The starting design is a nanobody modelled against a mostly helical surface of a bacterial NIPSNAP domain containing protein.

Target: MFYEMRTYTVKIGKLANYIKLFEDVGLPIISKYSKLIGYWQTESGELNQVIHIWEYDSLDVRVKKRQQLYQDKRWLTDFIPLALPMLEKQESRILVPSSFSPIK

Starting design: QVQLQESGGGVVGPGGSLRLACAFSGRTNGMRLRAWFRQTPGEERDFVAAISTSGSGASYGDFVEGRFTITRDNAKNTVNLQMNFLKPEDTADYYCAAIILDPDVQPKLYWGQGTQVTVSS

The predicted pose of the binder on its target:
Amino acid sequence: MFYEMRTYTVKIGKLANYIKLFEDVGLPIISKYSKLIGYWQTESGELNQVIHIWEYDSLDVRVKKRQQLYQDKRWLTDFIPLALPMLEKQESRILVPSSFSPIK
Amino acid sequence: QVQLQESGGGVVGPGGSLRLACAFSGRTNGMRLRAWFRQTPGEERDFVAAISTSGSGASYGDFVEGRFTITRDNAKNTVNLQMNFLKPEDTADYYCAAIILDPDVQPKLYWGQGTQVTVSS
């Protein structure tokens, strides 16, 4: 399995709003296309961040699923216009699990 | 790079109407949405309206209350915001935006320069 870890820096004062918008609107939509492994906010270090990890069968599947997401009417009209302006920075990393990982 | 230019701002009385336009040019690969936002001094930009690039889906901020309509004009390569029944609280700088969604890059938001709308009593 391949995993994508996404790290979003949220604008000061918007973290709670961003997480609620994702829970109420974003998550029901993106769950049709992608499997969420975990969703966290940072407690120390760099604050005002959310970190979330997604599972895919392959990198080609990831591209196809994200393309389908980006054509989803509700993602485009109900989530992205409200969510994207709350973000300062977006980063992602593709992770390959080690053989001893509990998630692999 | 996508380029955006707003026009159509001005001064109107309460209950009046204005039509804003945003012209798009340049590289539009991955542009899935075109949108309008507004900003008053000291505040963050508020979502006004969005329309998908295909023109099939539109959405509006809650404060619009059916008074504004976003449309696409393919012949002019523009997106328009028809604003009716304007209120003093609609006074703001209005910005068009292009939203790029592509699996190979992070989502991107490009802004126009803004056009002022003033609703005076």

All structures and binding outcomes here are computed, not measured. Numbering is sequential along each chain, without an antibody scheme.

The binder's Leu33 (CDR1), Ala50 (CDR2) and framework Phe37 and Phe47 cover a largely nonpolar target stretch from Leu76 to Pro85. CDR3 shares that patch through Ile99, Leu101, Pro107 and Leu109, and also reaches the target's Arg62 to Tyr70 helix and strand residues Arg6, Gln90 and Ser92.

## Variant 1

Q: Binder Ser56 has no steady contact, while Leu101 rests on target Tyr70 and Ile80. Does p.Ser56Ala with p.Leu101Arg lose or gain affinity relative to the start?

A: It loses heavily in predicted affinity, with no reliable pose. A charge on this nonpolar patch is a plausible cause.

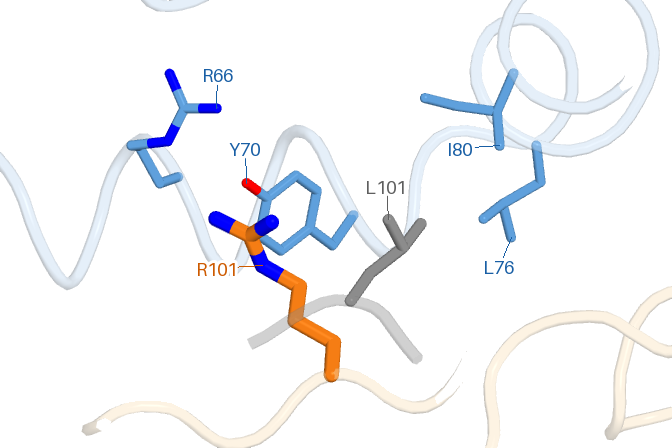
Change p.Leu101Arg overlaid on the earlier pose (old side chain gray, new orange), with target Tyr70 and Ile80 in blue. Dashes in these pictures mark polar contacts in a single prediction; only those that persist from model to model count as bonds in the text.

## Variant 2

Q: Binder Asp104 grazes target Val63, and Leu109 lies against target Leu84 and Pro85. Does p.Asp104Glu with p.Leu109Phe enhance affinity?

A: No, predicted affinity is greatly diminished. Glu104 forms salt bridges with target Arg62 and Arg66, and Phe109 keeps leucine's partners, but binder Ile99 and Pro103 lose packing. The larger residues may displace CDR3.

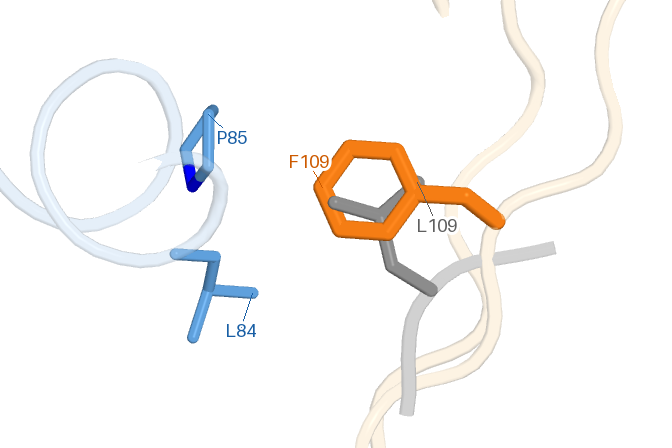
Change p.Leu109Phe beside target Leu84 and Pro85.

## Variant 3

Q: Binder Ala58 and Lys108 only brush target Thr77 and Leu84, respectively. Gain, loss or no change from p.Ala58Gly with p.Lys108Arg?

A: Essentially no change is predicted. Gly58 has no steady contact and Arg108 stays marginal, suggesting both positions are peripheral.

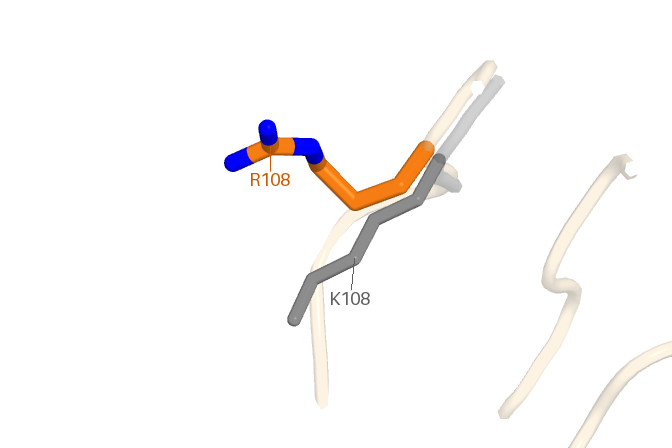
Change p.Lys108Arg, with no target residue close enough to draw.

## Variant 4

Q: Binder Leu101 meets target Tyr70 and Ile80; Leu109 meets target Leu84 and Pro85. How does the variant with p.Leu101Lys and p.Leu109Val bind?

A: It is predicted to bind far more weakly, and its placement is uncertain. Added charge and a shorter side chain could each undermine nonpolar packing.

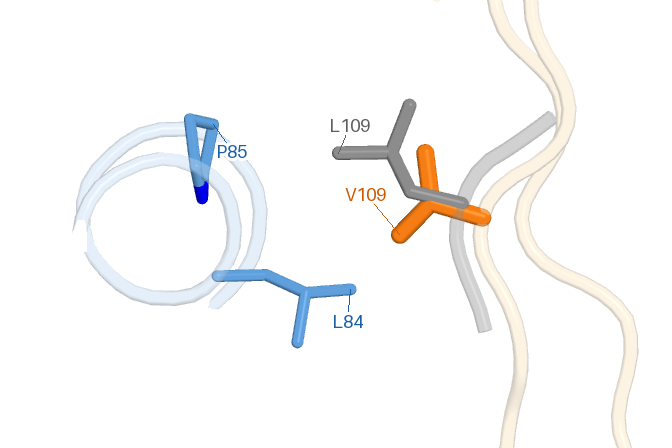
Change p.Leu109Val overlaid on the earlier pose, near target Leu84 and Pro85.

## Variant 5

Q: Binder Ala58 skims target Thr77, and Leu109 covers target Leu84 and Pro85. Does p.Ala58Val with p.Leu109Glu lose or gain affinity?

A: It loses much of its predicted affinity, and no convincing pose emerges. Glutamate probably suits these nonpolar partners poorly.

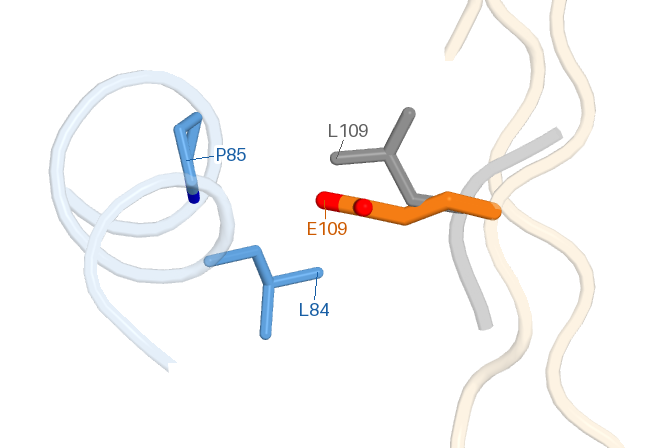
Change p.Leu109Glu beside target Leu84 and Pro85.

## Variant 6

Q: Binder Leu33 nestles among target Leu76, Ile80 and Pro81; Asp104 grazes target Val63. Does p.Leu33Tyr with p.Asp104Asn enhance affinity?

A: No, modelled affinity is sharply diminished, without a dependable pose. Tyrosine may be too bulky, or the lost charge may matter.

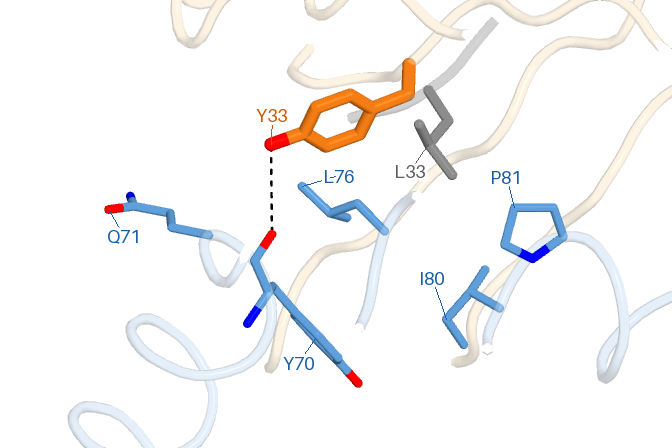
Change p.Leu33Tyr among target Leu76, Ile80 and Pro81.

## Variant 7

Q: Binder Arg34 and Val105 lack steady target contacts. Gain, loss or no change from p.Arg34Leu with p.Val105Phe?

A: A predicted gain, and both changes carry forward in the best design so far. Phe105 lies across target Val63, Arg66 and Gln67, with a backbone hydrogen bond to Arg66. Binder Asp104 gains a salt bridge to target Arg62, though binder Leu101 and Pro103 lose some contacts. Leu34 still has no steady partner, so the ring is the likelier, but unproven, contributor.

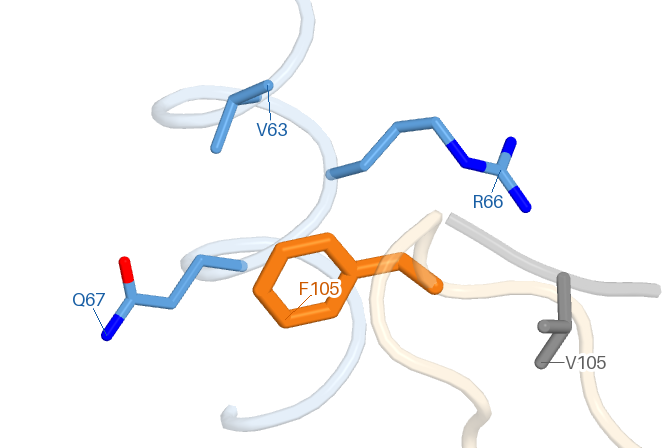
Change p.Val105Phe by target Val63, Arg66 and Gln67, with the old binder overlaid on the new pose.

## Variant 8

Q: Binder Ile99 touches target Ile80 and Leu84; Phe105 covers target Val63, Arg66 and Gln67. Describe binding with p.Ile99Trp and p.Phe105Ser compared with the best design so far.

A: It is predicted to be far weaker, with no trustworthy pose. Tryptophan may crowd the interface, while serine cannot replace the ring's surface.

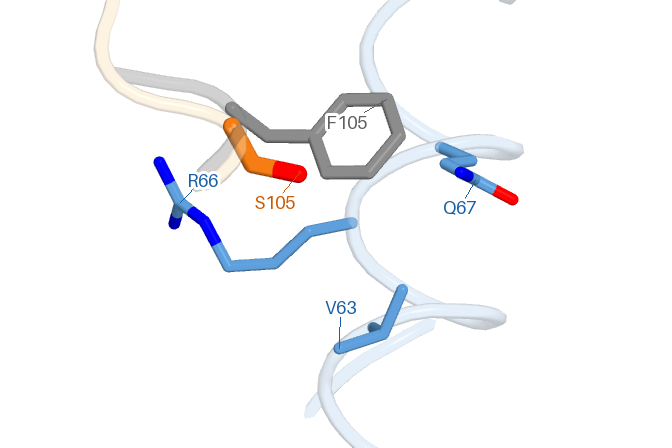
Change p.Phe105Ser beside target Val63, Arg66 and Gln67.

## Variant 9

Q: Binder Phe105 covers target Val63, Arg66 and Gln67; Lys108 brushes target Leu84. Does p.Phe105Trp with p.Lys108Arg lose or gain affinity?

A: Neither is predicted, and the changes are not kept. Trp105 trades target Val63 for Tyr70 while Arg108 stays marginal, suggesting either aromatic ring serves.

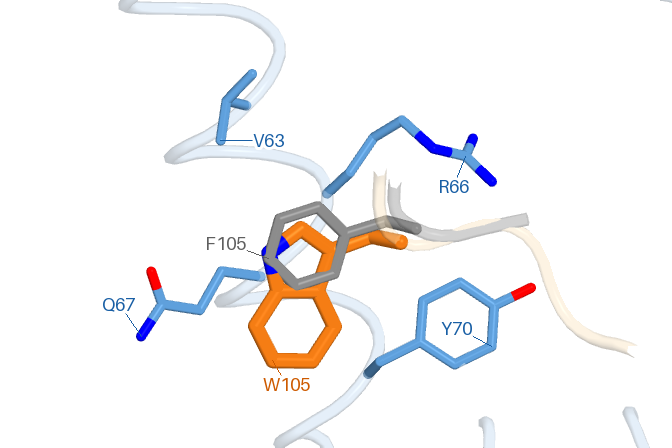
Change p.Phe105Trp beside target Val63, Arg66, Gln67 and Tyr70.

## Variant 10

Q: Binder Leu33 contacts target Leu76 and Pro81; Leu109 contacts target Leu84 and Pro85. Does p.Leu33Pro with p.Leu109Ile enhance affinity?

A: No, computed affinity is greatly diminished. Ile109 keeps both partners, but Pro33 misses target Pro81, and binder Gln106 loses its hydrogen bond to target Arg6. Proline may distort CDR1.

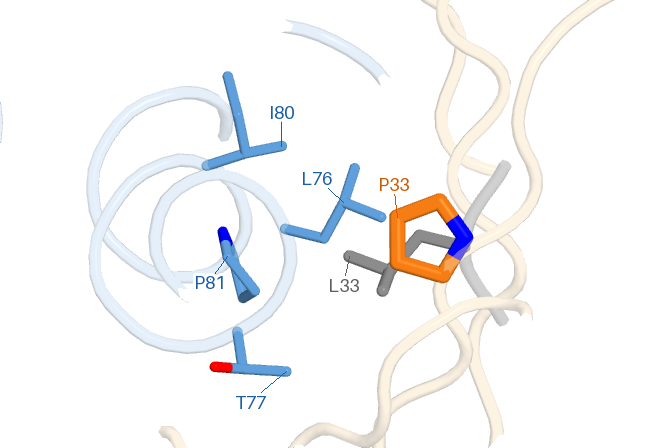
Change p.Leu33Pro near target Leu76 and Pro81.

## Variant 11

Q: Binder Leu33 touches target Leu76 and Pro81; Asp104 pairs with target Arg62. Gain, loss or no change from p.Leu33Phe with p.Asp104Asn?

A: A large predicted loss. Phe33 adds target Ile80, while Asn104 keeps a backbone hydrogen bond but loses the salt bridge. Crowding or the missing charge could be responsible.

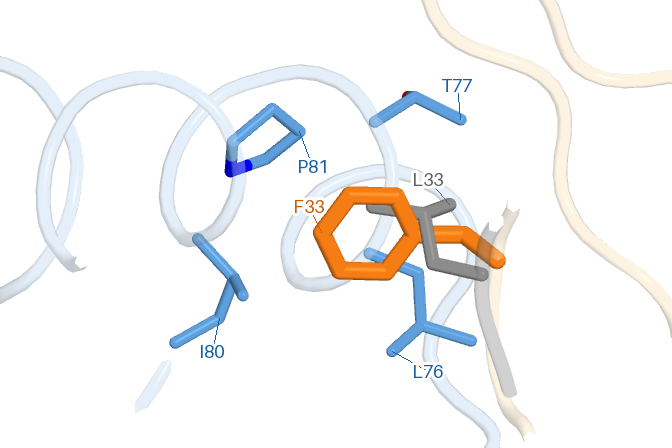
Change p.Leu33Phe near target Leu76, Ile80 and Pro81.

## Variant 12

Q: Binder Ser59 in CDR2 hydrogen-bonds to the backbone of target Thr77; Asp104 pairs with target Arg62. How does the variant with p.Ser59Tyr and p.Asp104Glu bind?

A: Far more weakly, by prediction. Tyr59 leans on target Lys73 and Thr77 without that hydrogen bond, while Glu104 keeps the salt bridge. The lost bond or glutamate's extra length may be costly.

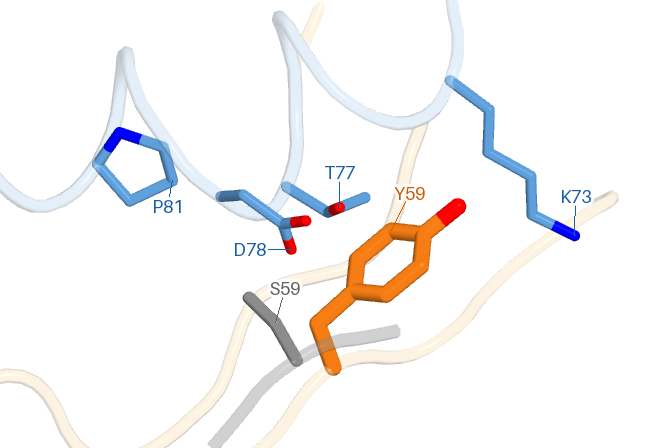
Change p.Ser59Tyr beside target Lys73 and Thr77.

## Variant 13

Q: Binder Gln106 hydrogen-bonds to target Arg6; Pro107 sits against target Tyr70 and Leu84. Does p.Gln106Lys with p.Pro107His lose or gain affinity?

A: It loses heavily in predicted affinity. Lys106 touches target Gln90, and His107 adds hydrogen bonds to target Tyr70 and Gln90. Positive charge near the target's arginines, or losing proline's rigidity, may outweigh these contacts.

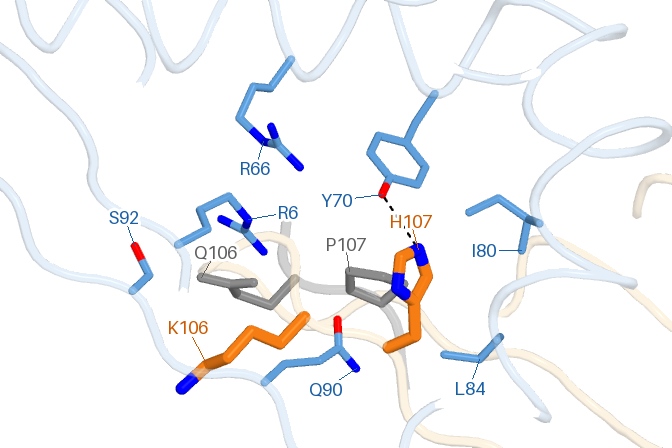
Changes p.Gln106Lys and p.Pro107His near target Arg6, Tyr70 and Gln90.

## Variant 14

Q: Binder Gly57 skims target Lys73 and Thr77, and Ala58 skims the latter. Does p.Gly57Ala with p.Ala58Gly enhance affinity?

A: No, predicted affinity is comparable, and neither is kept. Both new residues lack steady contacts, so this CDR2 edge probably contributes little.

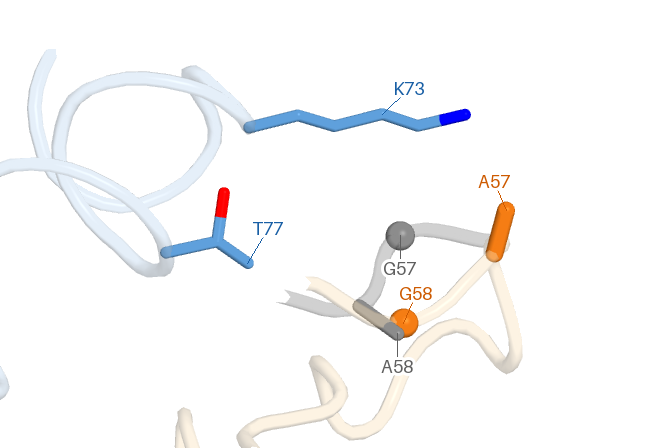
Changes p.Gly57Ala and p.Ala58Gly near target Lys73 and Thr77.

## Variant 15

Q: Binder Gln106 hydrogen-bonds to target Arg6; Leu109 covers target Leu84 and Pro85. Gain, loss or no change from p.Gln106Asp with p.Leu109Ile?

A: A predicted loss. Asp106 forms salt bridges with target Arg6 and Arg66, but binder Asp104 loses its own, and Ile109 misses target Pro85. The new pairs apparently fail to compensate.

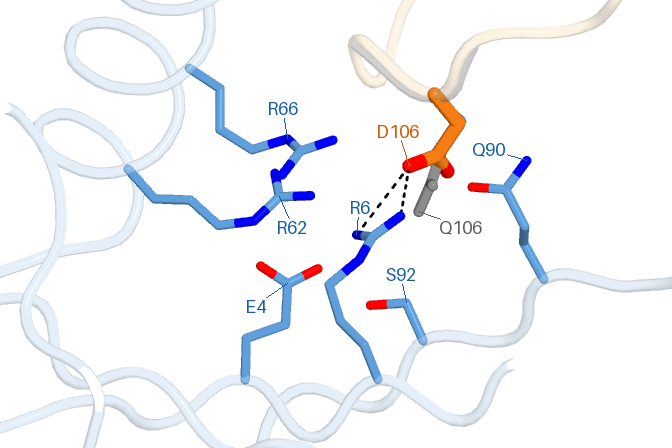
Change p.Gln106Asp among target Arg6, Arg62 and Arg66.

## Variant 16

Q: Binder Phe105 covers target Val63, Arg66 and Gln67; Pro107 meets target Tyr70 and Leu84. Describe binding with p.Phe105Asn and p.Pro107Leu.

A: It is predicted to be weaker. Asn105 offers only a backbone hydrogen bond to target Tyr70, and Leu107 exchanges target Leu84 for Ile80. Binder Asp104 and Gln106 also lose polar links, suggesting a less well seated loop.

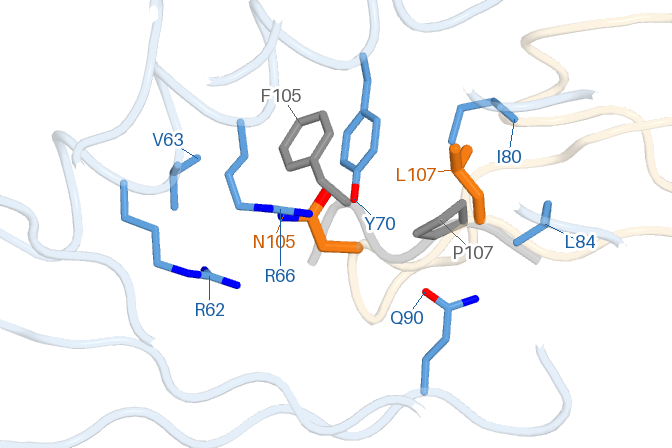
Changes p.Phe105Asn and p.Pro107Leu near target Arg66, Tyr70 and Ile80.

## Variant 17

Q: Binder Arg32 in CDR1 rests on target Leu76; Gln106 hydrogen-bonds to target Arg6. Does p.Arg32Val with p.Gln106Ile lose or gain affinity?

A: It gains predicted affinity, and both changes carry forward. Val32 retains target Leu76, and Ile106 lies against target Gln90. The backbones of binder Asp104 and Phe105 now bond to target Arg6, while the salt bridge to target Arg62 and hydrogen bond to Arg66 disappear. Better loop packing or reduced positive charge may help; neither change is isolated.

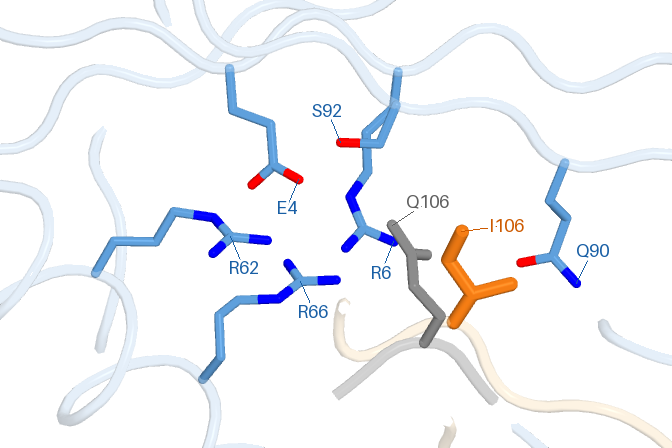
Change p.Gln106Ile near target Arg6 and Gln90.

## Variant 18

Q: Binder Leu101 and Pro107 touch target Tyr70, and Pro107 also meets target Leu84. Does p.Leu101Met with p.Pro107Tyr enhance affinity over the best design so far?

A: No, predicted affinity is diminished. Met101 keeps target Tyr70 and Tyr107 hydrogen-bonds to target Trp75, but binder Asp104 loses its backbone bonds to target Arg6 and Arg62. The larger ring may shift the loop.

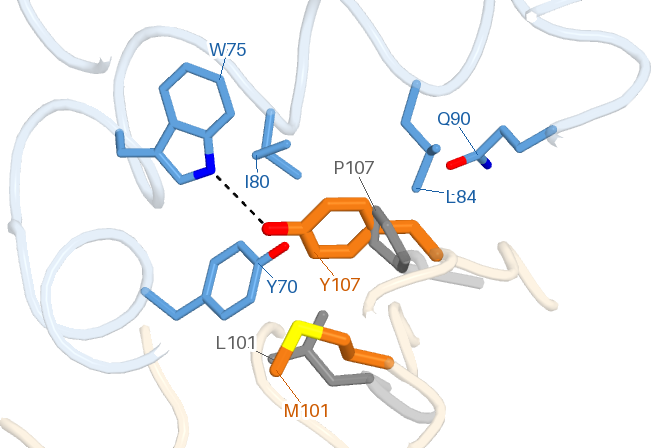
Changes p.Leu101Met and p.Pro107Tyr near target Tyr70, Trp75 and Leu84.

## Variant 19

Q: Binder Ser54 has no steady contact; Gly57 skims target Lys73 and Thr77. Gain, loss or no change from p.Ser54Asp with p.Gly57Arg?

A: Essentially no change is predicted, and neither is kept. Asp54 and Arg57 form salt bridges with target Lys73 and Asp78, respectively, but CDR3 loses its backbone bonds to target Arg6. These effects may cancel.

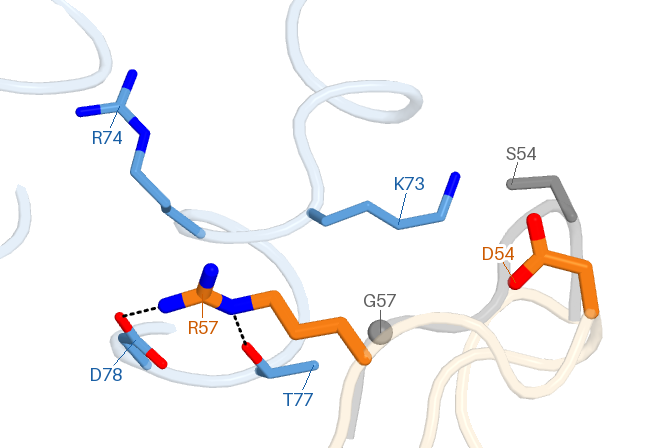
Changes p.Ser54Asp and p.Gly57Arg near target Lys73, Thr77 and Asp78.

## The resulting design

Variant 17 is best overall, combining p.Arg32Val, p.Arg34Leu, p.Val105Phe and p.Gln106Ile. Its interface is confidently modelled, and its predicted binding is far better than that of the start.

Final design: QVQLQESGGGVVGPGGSLRLACAFSGRTNGMVLLAWFRQTPGEERDFVAAISTSGSGASYGDFVEGRFTITRDNAKNTVNLQMNFLKPEDTADYYCAAIILDPDFIPKLYWGQGTQVTVSS

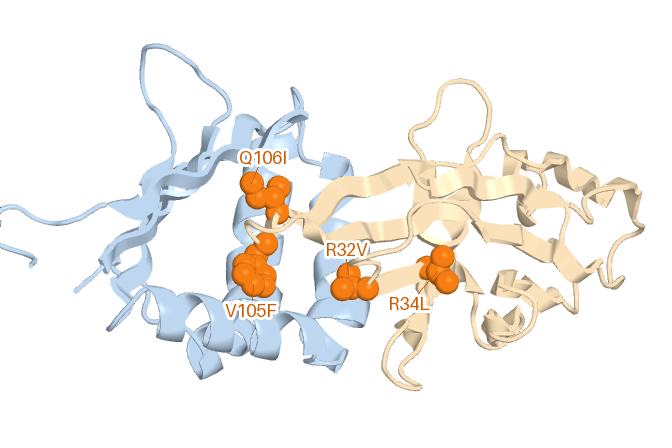
The final complex, target pale blue and binder pale orange, with side chains that differ from the start as orange spheres.

The predictions favor closely fitting nonpolar residues over the target's helices: binder Leu33, Ile99, Leu101, Pro107 and Leu109, supported by framework Phe37 and Phe47. They also favor an aromatic ring at binder position 105 against target Arg66 and Gln67, isoleucine at 106 against target Gln90, and keeping Ser59 and Asp104, with CDR3's backbone available to target Arg6 and Arg62.

Because changes come in pairs, individual effects remain inferences. Still, the predictions discourage charge at binder positions 101, 106 and 109, aromatic residues or proline at 33, and replacing Pro107. Extra salt bridges do not reliably improve modelled binding, particularly when existing contacts are lost.